User: Which surface of the target does this antibody Fv cover? The target is a glutamate decarboxylase sequence from Sulfobacillus, possibly a single domain.

Target: MWTVVYIAPTKAIAERVQALLEQESFLVTLKIVELDENDRGTIEVQVPEGEAEEATELIAEHLGRLR

Starting antibody: VH: EVQLLESGPELVRLGASVKVSCKASGYTFTDDSMYWVKQSHGKSLEWIGYIDPSNDDISYNQKFKGKATLTVDKSSSTAFMHLNSLTSEDSAVYYCARGKYDPYGIPTLDYWGQGTSVTVSS VL: DIVMTQAAPSVPVTPGESVSISCRSSKSLLTSSKFLFLYWFLQRPGQSPQLLIYRGSNRASGVPDRFSGSGSGTAFTLRISKVEAEDVGVYYCMQSLQLPLTFGGGTKLDVK

Here is the predicted structure of the unmutated complex.
Amino acid sequence: MWTVVYIAPTKAIAERVQALLEQESFLVTLKIVELDENDRGTIEVQVPEGEAEEATELIAEHLGRLR
Amino acid sequence: EVQLLESGPELVRLGASVKVSCKASGYTFTDDSMYWVKQSHGKSLEWIGYIDPSNDDISYNQKFKGKATLTVDKSSSTAFMHLNSLTSEDSAVYYCARGKYDPYGIPTLDYWGQGTSVTVSS
Amino acid sequence: DIVMTQAAPSVPVTPGESVSISCRSSKSLLTSSKFLFLYWFLQRPGQSPQLLIYRGSNRASGVPDRFSGSGSGTAFTLRISKVEAEDVGVYYCMQSLQLPLTFGGGTKLDVK
């Protein structure tokens, strides 16, 4: 079961969050909710439910670098 | 406590330019984005754009591309909005607002500056 | 662009009574993951806007619990129970699902 751990405003940021998580061996899926021609919008970063708490903590530790 | 202090009122001529400043205090300037919003007299609020001081990511409302330019000075924790080629339609109050990211990374616009009145005179 | 509509330009209320302010969007603001990209702001006379509600129902820091947000997909309500004189002002909804960010036209709360 996939759970949202981050909402990215651009494809680039979504991919940076994905890379951070995958570097730490999380499984990651990106779900595009909205995306305009400039790759801006709303992109959900999802991980398996059992990994969500750890993933959220990792993201919080790195917020300045992810954006 | 978080504060956003904008520069004082501006009375400017048609065709001139103005630069509005927004000095942030009470938080780490690079942790959150800065939004700019226009409020014309008798009209609703319009989003102009945002800038993220951590990486200089900038997005503009298409309506304001070419009119507004957003910058930051990280050393002074100050955001700026430059408006060029002013017309009477640019007369408004301009707000800066902090886009504080919640745990999911969604901005909240939780603190606003006091507003800068710009009046364009012929 | 997502159009945000507040059909009532003003709503009268007597102090101590409850009131609801409505907002509609031209597109659903609720994702399949149950995130609602809807905000409420209050602009008191002579002041800058103040965030009241984010993500549909979450109260901002310092906002009294007499303010509550609710709604689904395209229809949203801000409820103010036991209205106080300080609640006078214009209430705006806003969406953040899609750029550009867009605001409703505002609803003035006319406290008698």
């Amino acid at each position: 079961m996939w759970t949202v751990v981050y909402i990215a405003p651009t494809k680039a940021i979504a991919e940076r969050v994905q890379a951070l998580l995958e570097q730490e061996s999380f499984l990651v899926t990106l779900k595009i909710v909205e995306l305009d021609e400039n790759d801006r919008g709303t992109i959900e970063v999802q991980v398996p439910e059992g990994e969500a708490e750890e993933a959220t903590e990792l993201i919080a530790e790195h917020l300045g670098r992810l954006r | 406590e978080v504060q956003l202090l904008e520069s004082g009122p501006e009375l400017v001529r048609l065709g001139a330019s103005v630069k509005v400043s927004c000095k942030a205090s009470g938080y780490t300037f690079t942790d959150d984005s800065m939004y700019w919003v226009k409020q014309s007299h008798g009209k609703s609020l319009e989003w102009i754009g945002y800038i993220d001081p951590s990486n200089d990511d900038i997005s503009y409302n298409q309506k304001f591309k070419g009119k507004a330019t957003l910058t930051v000075d990280k050393s002074s924790s100050t955001a700026f909005m430059h408006l060029n080629s002013l017309t009477s339609e640019d007369s408004a109050v301009y707000y800066c607002a902090r886009g504080k990211y919640d745990p999911y990374g969604i901005p909240t616009l939780d603190y606003w500056g006091q507003g800068t009145s710009v009046t364009v005179s012929s | 662009d997502i159009v945000m509509t507040q059909a009532a330009p003003s709503v009268p209320v007597t102090p101590g009574e409850s009131v609801s302010i409505s907002c509609r969007s031209s597109k659903s603001l609720l994702t399949s993951s149950k995130f609602l990209f809807l905000y409420w702001f209050l602009q008191r006379p002579g002041q800058s806007p103040q965030l009241l509600i984010y993500r549909g129902s979450n109260r901002a820091s310092g906002v009294p619990d007499r303010f509550s947000g609710s709604g689904s997909g395209t229809a949203f309500t801000l409820r103010i129970s036991k209205v106080e004189a300080e609640d006078v002002g214009v209430y705006y909804c806003m969406q953040s699902l899609q750029l550009p960010l867009t605001f409703g036209g505002g609803t003035k709360l006319d406290v008698k």

Advisor: It covers a set of strands bearing hydrophobic V4, I7 and V33 and charged K31, E34 and E44, plus the loop arginines R40 and R67. Numbering is sequential along each chain, and antibody residues are marked heavy or light. All structures and binding effects here are predictions, not experimental findings.

User: Is heavy D52W/S59E better, worse or the same as the start?

Advisor: Predicted to be worse. In CDR-H2, heavy D52 forms a salt bridge with target R67, and heavy S59 rests against target R40. Tryptophan cannot supply that charge pairing, a plausible cost, but the new complex cannot be modelled reliably.

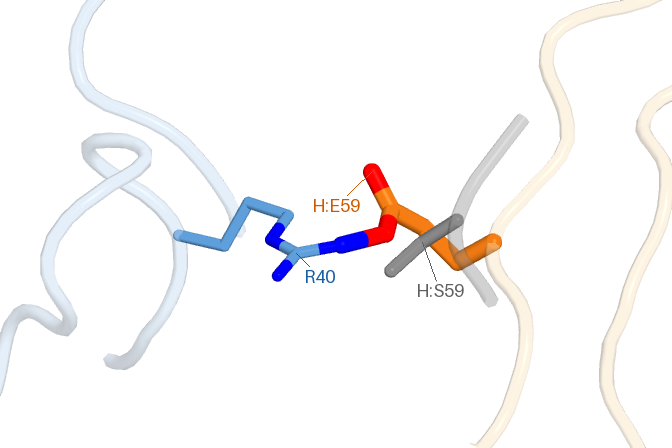
Heavy S59E beside target R40, with the old side chain gray, the new one orange and the target blue. Each close-up shows one of several predicted models, with close polar atoms joined by dashes; a bond that most other predictions lack is treated as absent in the text.

User: Does heavy Y104T with light S33L hurt binding?

Advisor: Yes, predicted binding suffers badly. Heavy Y104 lies against target V5 and pairs backbones with target I7, while light S33 hydrogen-bonds to target E44. No dependable structure emerges, but losing the ring and the serine hydroxyl could both matter.

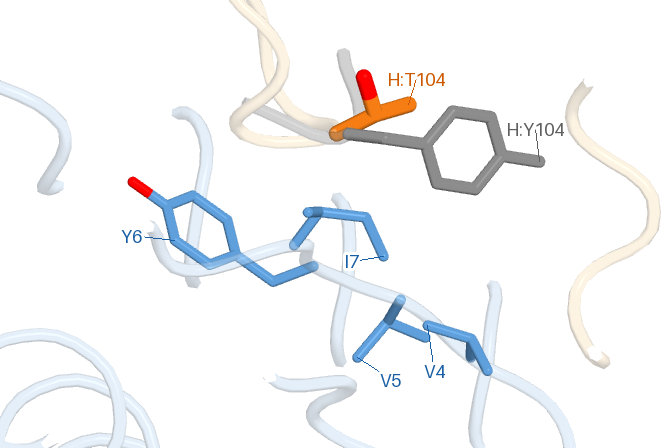
Heavy Y104T with target V4, V5, Y6 and I7.

User: Characterise the outcome of heavy I106L with light L29V.

Advisor: Improved predicted binding, so both mutations carry forward. Heavy 106 contacts target I7 with either side chain, and light 29 has no consistent contact before or after. Leucine may fit more comfortably, but the contacts do not explain the gain.

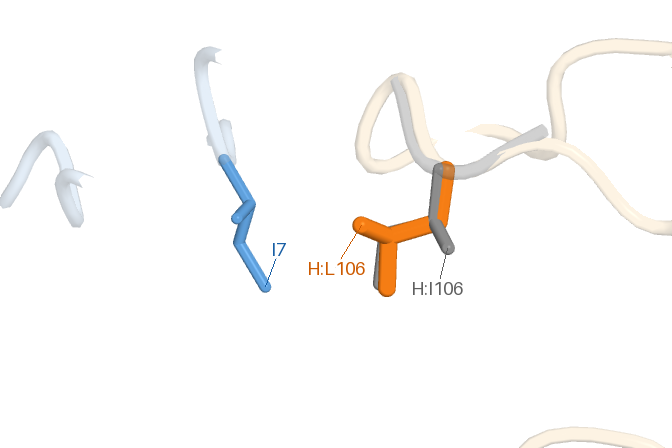
Heavy I106L beside target I7.

User: With heavy S59D/G105V, does the antibody hold on any differently?

Advisor: Yes, it is expected to hold far less well than the best design so far, and its placement becomes uncertain. Heavy S59 adjoins target R40, and heavy G105 grazes target Y6, I7 and R67. Valine may crowd that spot or distort CDR-H3.

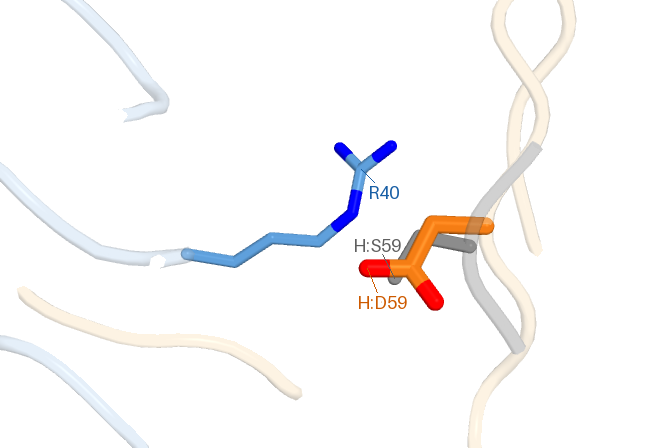
Heavy S59D beside target R40.

User: Is heavy D57E/Y101F bad news for binding?

Advisor: Yes, the prediction is worse. Heavy E57 keeps the salt bridge to target R40, but heavy Y50 loses its hydrogen bond to that arginine, perhaps because the longer acid shifts it. Heavy F101 still leans on target R67 but loses the tyrosine's hydrogen bond to it.

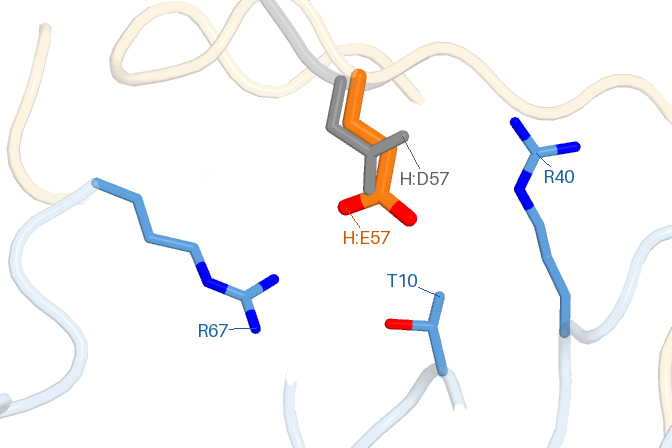
Heavy D57E with target T10, R40 and R67.

User: Give a verdict on heavy S59R with light S33D: tighter, looser or the same?

Advisor: Much looser in the prediction, with no trustworthy structure. Like charges may repel: arginine replaces a serine beside target R40, and aspartate replaces one that hydrogen-bonds to target E44 and Q46.

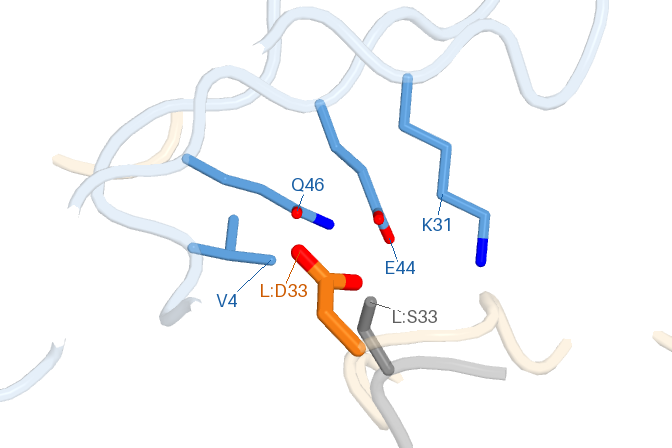
Light S33D laid onto the earlier design's pose, with target V4, K31, E44 and Q46.

User: How does heavy Y101S/G105A compare with the best design so far?

Advisor: Predicted binding is far worse. Serine removes the ring with which heavy Y101 meets target R67, and alanine adds bulk where heavy G105 skims the target. Either could be responsible, since the new arrangement is unresolved.

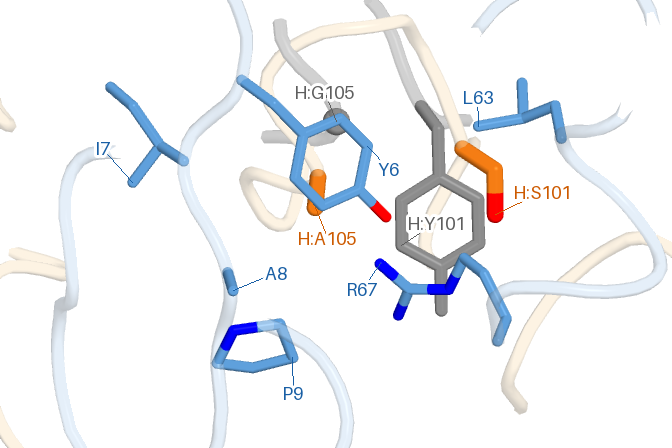
Heavy Y101S/G105A with nearby target residues, including Y6, I7 and R67.

User: Does light K27N/S32W hurt binding?

Advisor: Yes, severely, according to the prediction. Light K27 makes a salt bridge to target E34, and light S32 hydrogen-bonds to target K31. The new contacts are uncertain, but neutral asparagine and bulky tryptophan seem poor partners for these charges.

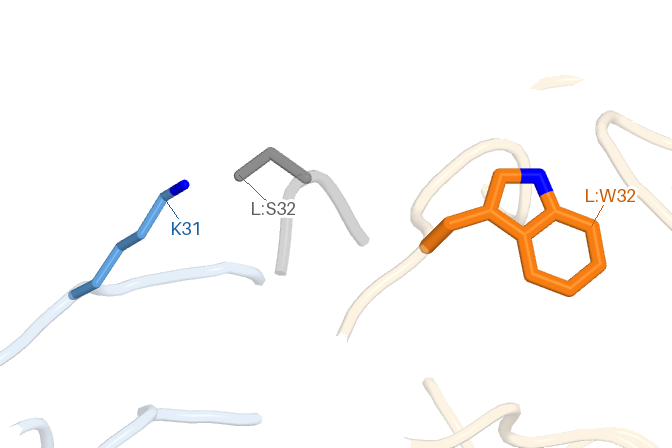
Light S32W laid onto the earlier design's pose, beside target K31.

User: Characterise the outcome of heavy P103I with light S32D.

Advisor: Computed binding improves, and both mutations are kept. Light D32 turns the hydrogen bond with target K31 into a salt bridge. Heavy I103 only brushes target V5, and heavy Y104 loses contact with target V4. The charge pair is the likelier benefit, though it is not tested alone.

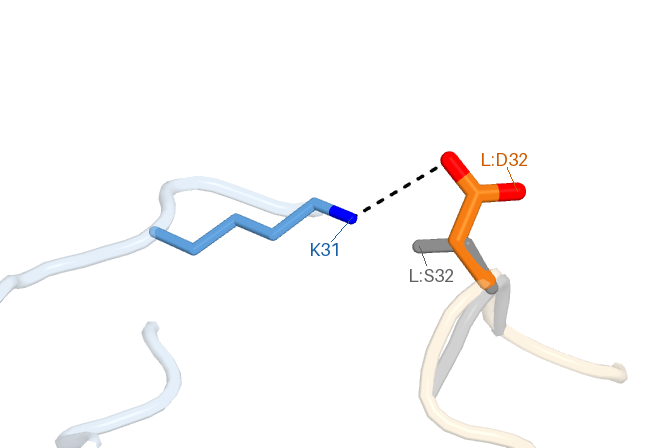
Light S32D beside target K31.

User: If we swap in heavy L106I with light T31I, does the hold change?

Advisor: Yes, the modelled hold weakens greatly. Heavy 106 still meets target I7, and light I31 still meets target V33, but light 31 and light S33 both lose hydrogen bonds to target E44. Heavy N55 also loses its bond to target R67, and heavy Y104 its packing against target I7. Leaving that glutamate without its hydroxyl partners is probably costly.

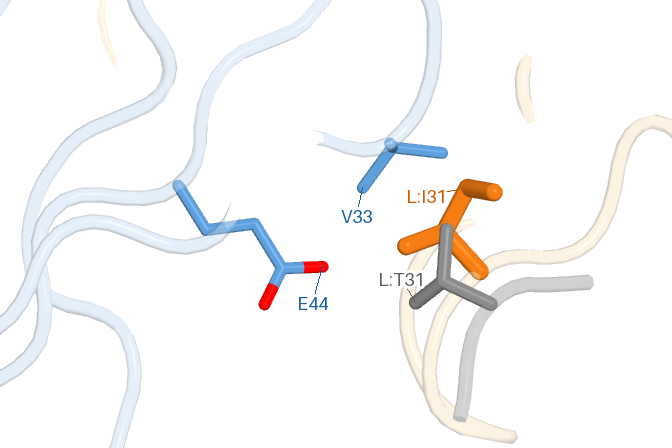
Light T31I with target V33 and E44.

User: Is heavy I103K with light S33H bad news?

Advisor: Yes, binding is predicted to weaken. Light H33 retains a hydrogen bond to target E44, adds one to the backbone of target W2 and touches target V4. Heavy 103 remains marginal beside target V5. These contacts do not account for the decline.

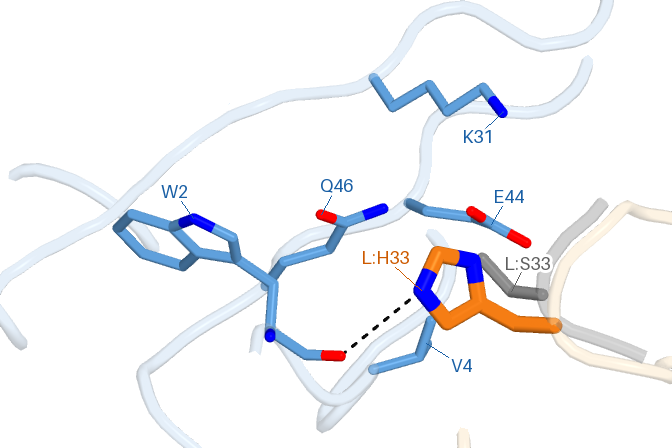
Light S33H with target W2, V4, K31, E44 and Q46.

User: Heavy I58V with light L99M: tighter, looser or the same?

Advisor: About the same as computed, so neither is kept. Heavy 58 only grazes target R40 either way. Light M99 gives up leucine's contact with that arginine, while the heavy T30 backbone gains a hydrogen bond to target R67, possibly compensating.

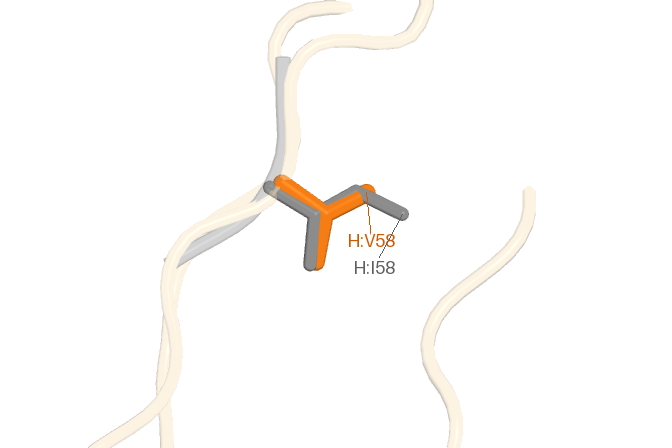
Heavy I58V, with no target residue close enough to draw.

User: Is heavy L106F with light L97F better, worse or the same?

Advisor: Far worse, by prediction. Heavy L106 sits against target I7, and light L97 fits against target E34 and T42, its backbone bonding to the latter. Aromatic rings may be too large here, though no reliable structure confirms it.

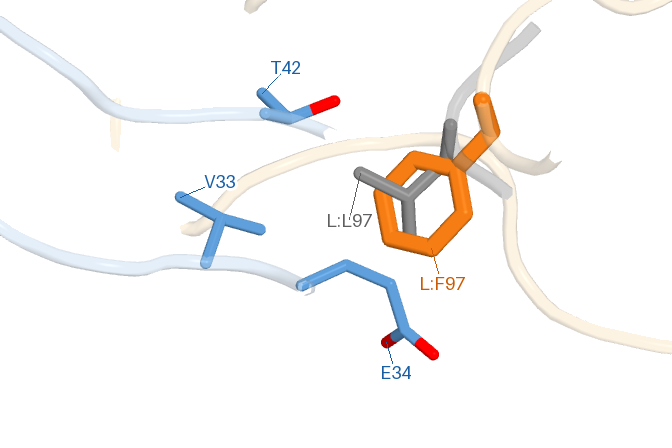
Light L97F with target V33, E34 and T42.

User: Does heavy Y104M/G105W hurt binding?

Advisor: Yes, a large loss is predicted. Heavy M104 keeps the tyrosine's contacts and adds target V4, while heavy W105 presses against target Y6, I59 and L63. The extra contact leaves the loss unexplained, although replacing glycine might strain the loop.

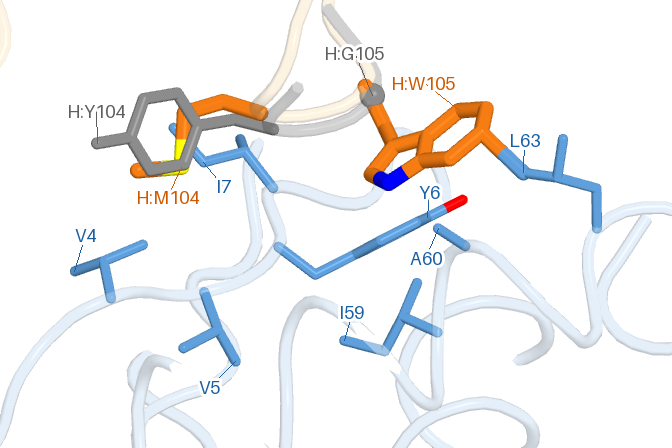
Heavy Y104M/G105W with target V4 through I7, I59, A60 and L63.

User: Characterise the outcome of heavy I103V/Y104H.

Advisor: Impaired predicted binding. Heavy 103 stays at the fringe of target V5. Heavy H104 preserves the backbone bond to target I7 but no longer nestles against it, suggesting that a smaller, more polar ring suits this hydrophobic strand less well.

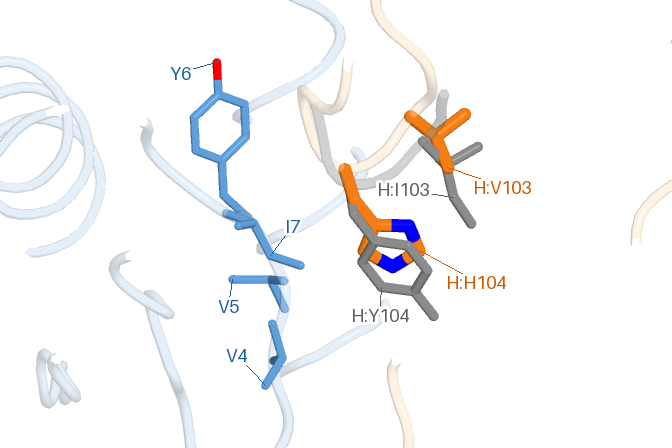
Heavy I103V/Y104H with target V4, V5, Y6 and I7.

User: With heavy D31G/S54D, does the antibody hold on any differently?

Advisor: Not really; the expected hold is similar, and neither mutation is kept. Both original residues only skim target R67 in the best design so far. Heavy G31 makes no lasting contact and heavy D54 just reaches target G64, so little seems lost or gained.

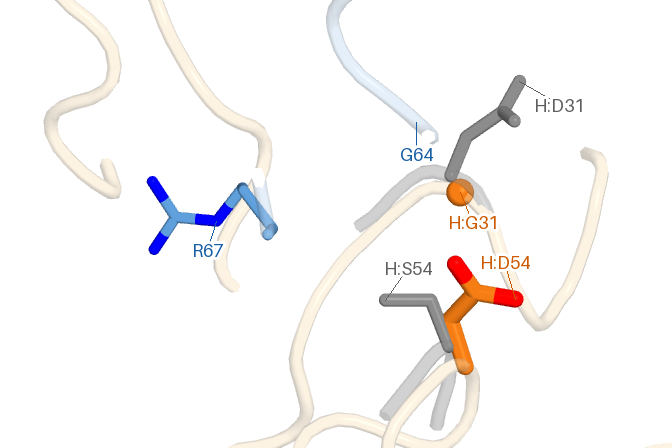
Heavy D31G/S54D with target G64 and R67.

User: Is heavy S54L with light F35I bad news?

Advisor: No, the prediction is good news, and both are kept. Heavy L54 settles against target G64 and R67, where serine hardly reached, and light I35 preserves contact with target V4 and I7. Heavy T30 gains a backbone bond to target R67 and heavy Y104 regains target V4, though heavy N55 stops packing against the arginine. Leucine's larger nonpolar surface may help, but the credit cannot be divided.

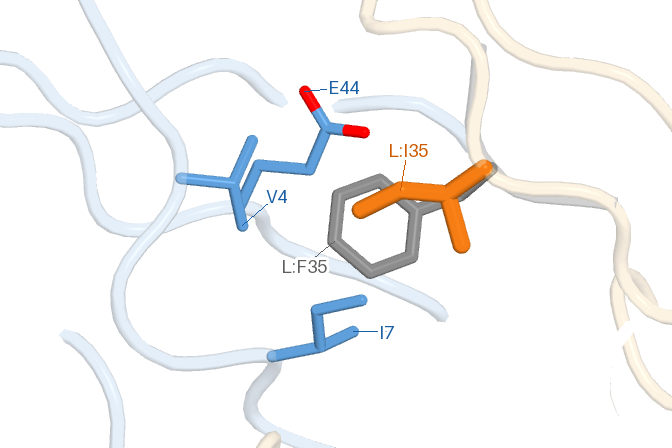
Light F35I with target V4, I7 and E44.

User: Which design is best overall?

Advisor: The one combining heavy S54L/P103I/I106L with light L29V/S32D/F35I. It is predicted to bind far better than the start, with a confidently modelled interface.

Final antibody: VH: EVQLLESGPELVRLGASVKVSCKASGYTFTDDSMYWVKQSHGKSLEWIGYIDPLNDDISYNQKFKGKATLTVDKSSSTAFMHLNSLTSEDSAVYYCARGKYDIYGLPTLDYWGQGTSVTVSS VL: DIVMTQAAPSVPVTPGESVSISCRSSKSVLTDSKILFLYWFLQRPGQSPQLLIYRGSNRASGVPDRFSGSGSGTAFTLRISKVEAEDVGVYYCMQSLQLPLTFGGGTKLDVK

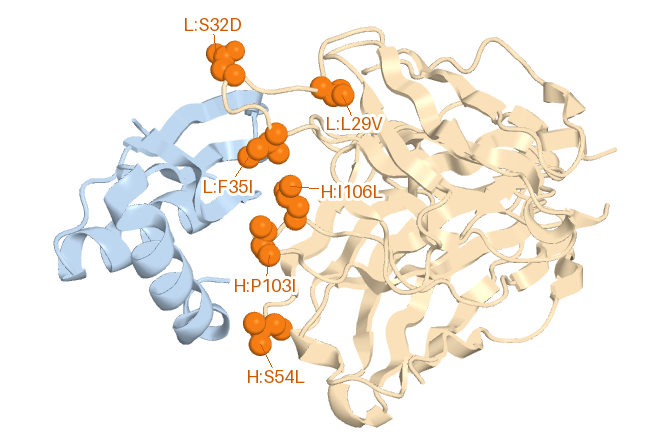
The whole final complex, with the target pale blue, the antibody pale orange and side chains that differ from the start as orange spheres.

User: What does this target want from a binder?

Advisor: The predictions favor a hydrophobic center ringed by matched polar partners, though paired mutations make each preference an inference. Around target V4 and I7, they favor aromatic heavy Y104 and light F37 with aliphatic heavy L106 and light I35, plus light L97 against target T42.

For the target arginines, they favor aspartates at heavy 52 and 57, tyrosines at heavy 50 and 101, and leucine at heavy 54. Target K31 suits an acid at light 32, target E34 a lysine at light 27, and target E44 small hydroxyl side chains at light 31 and 33.

They disfavor removing those polar partners, placing either charge at heavy 59, replacing heavy Y104 or G105, or putting rings at both heavy 106 and light 97. Added contact alone does not ensure better predicted binding.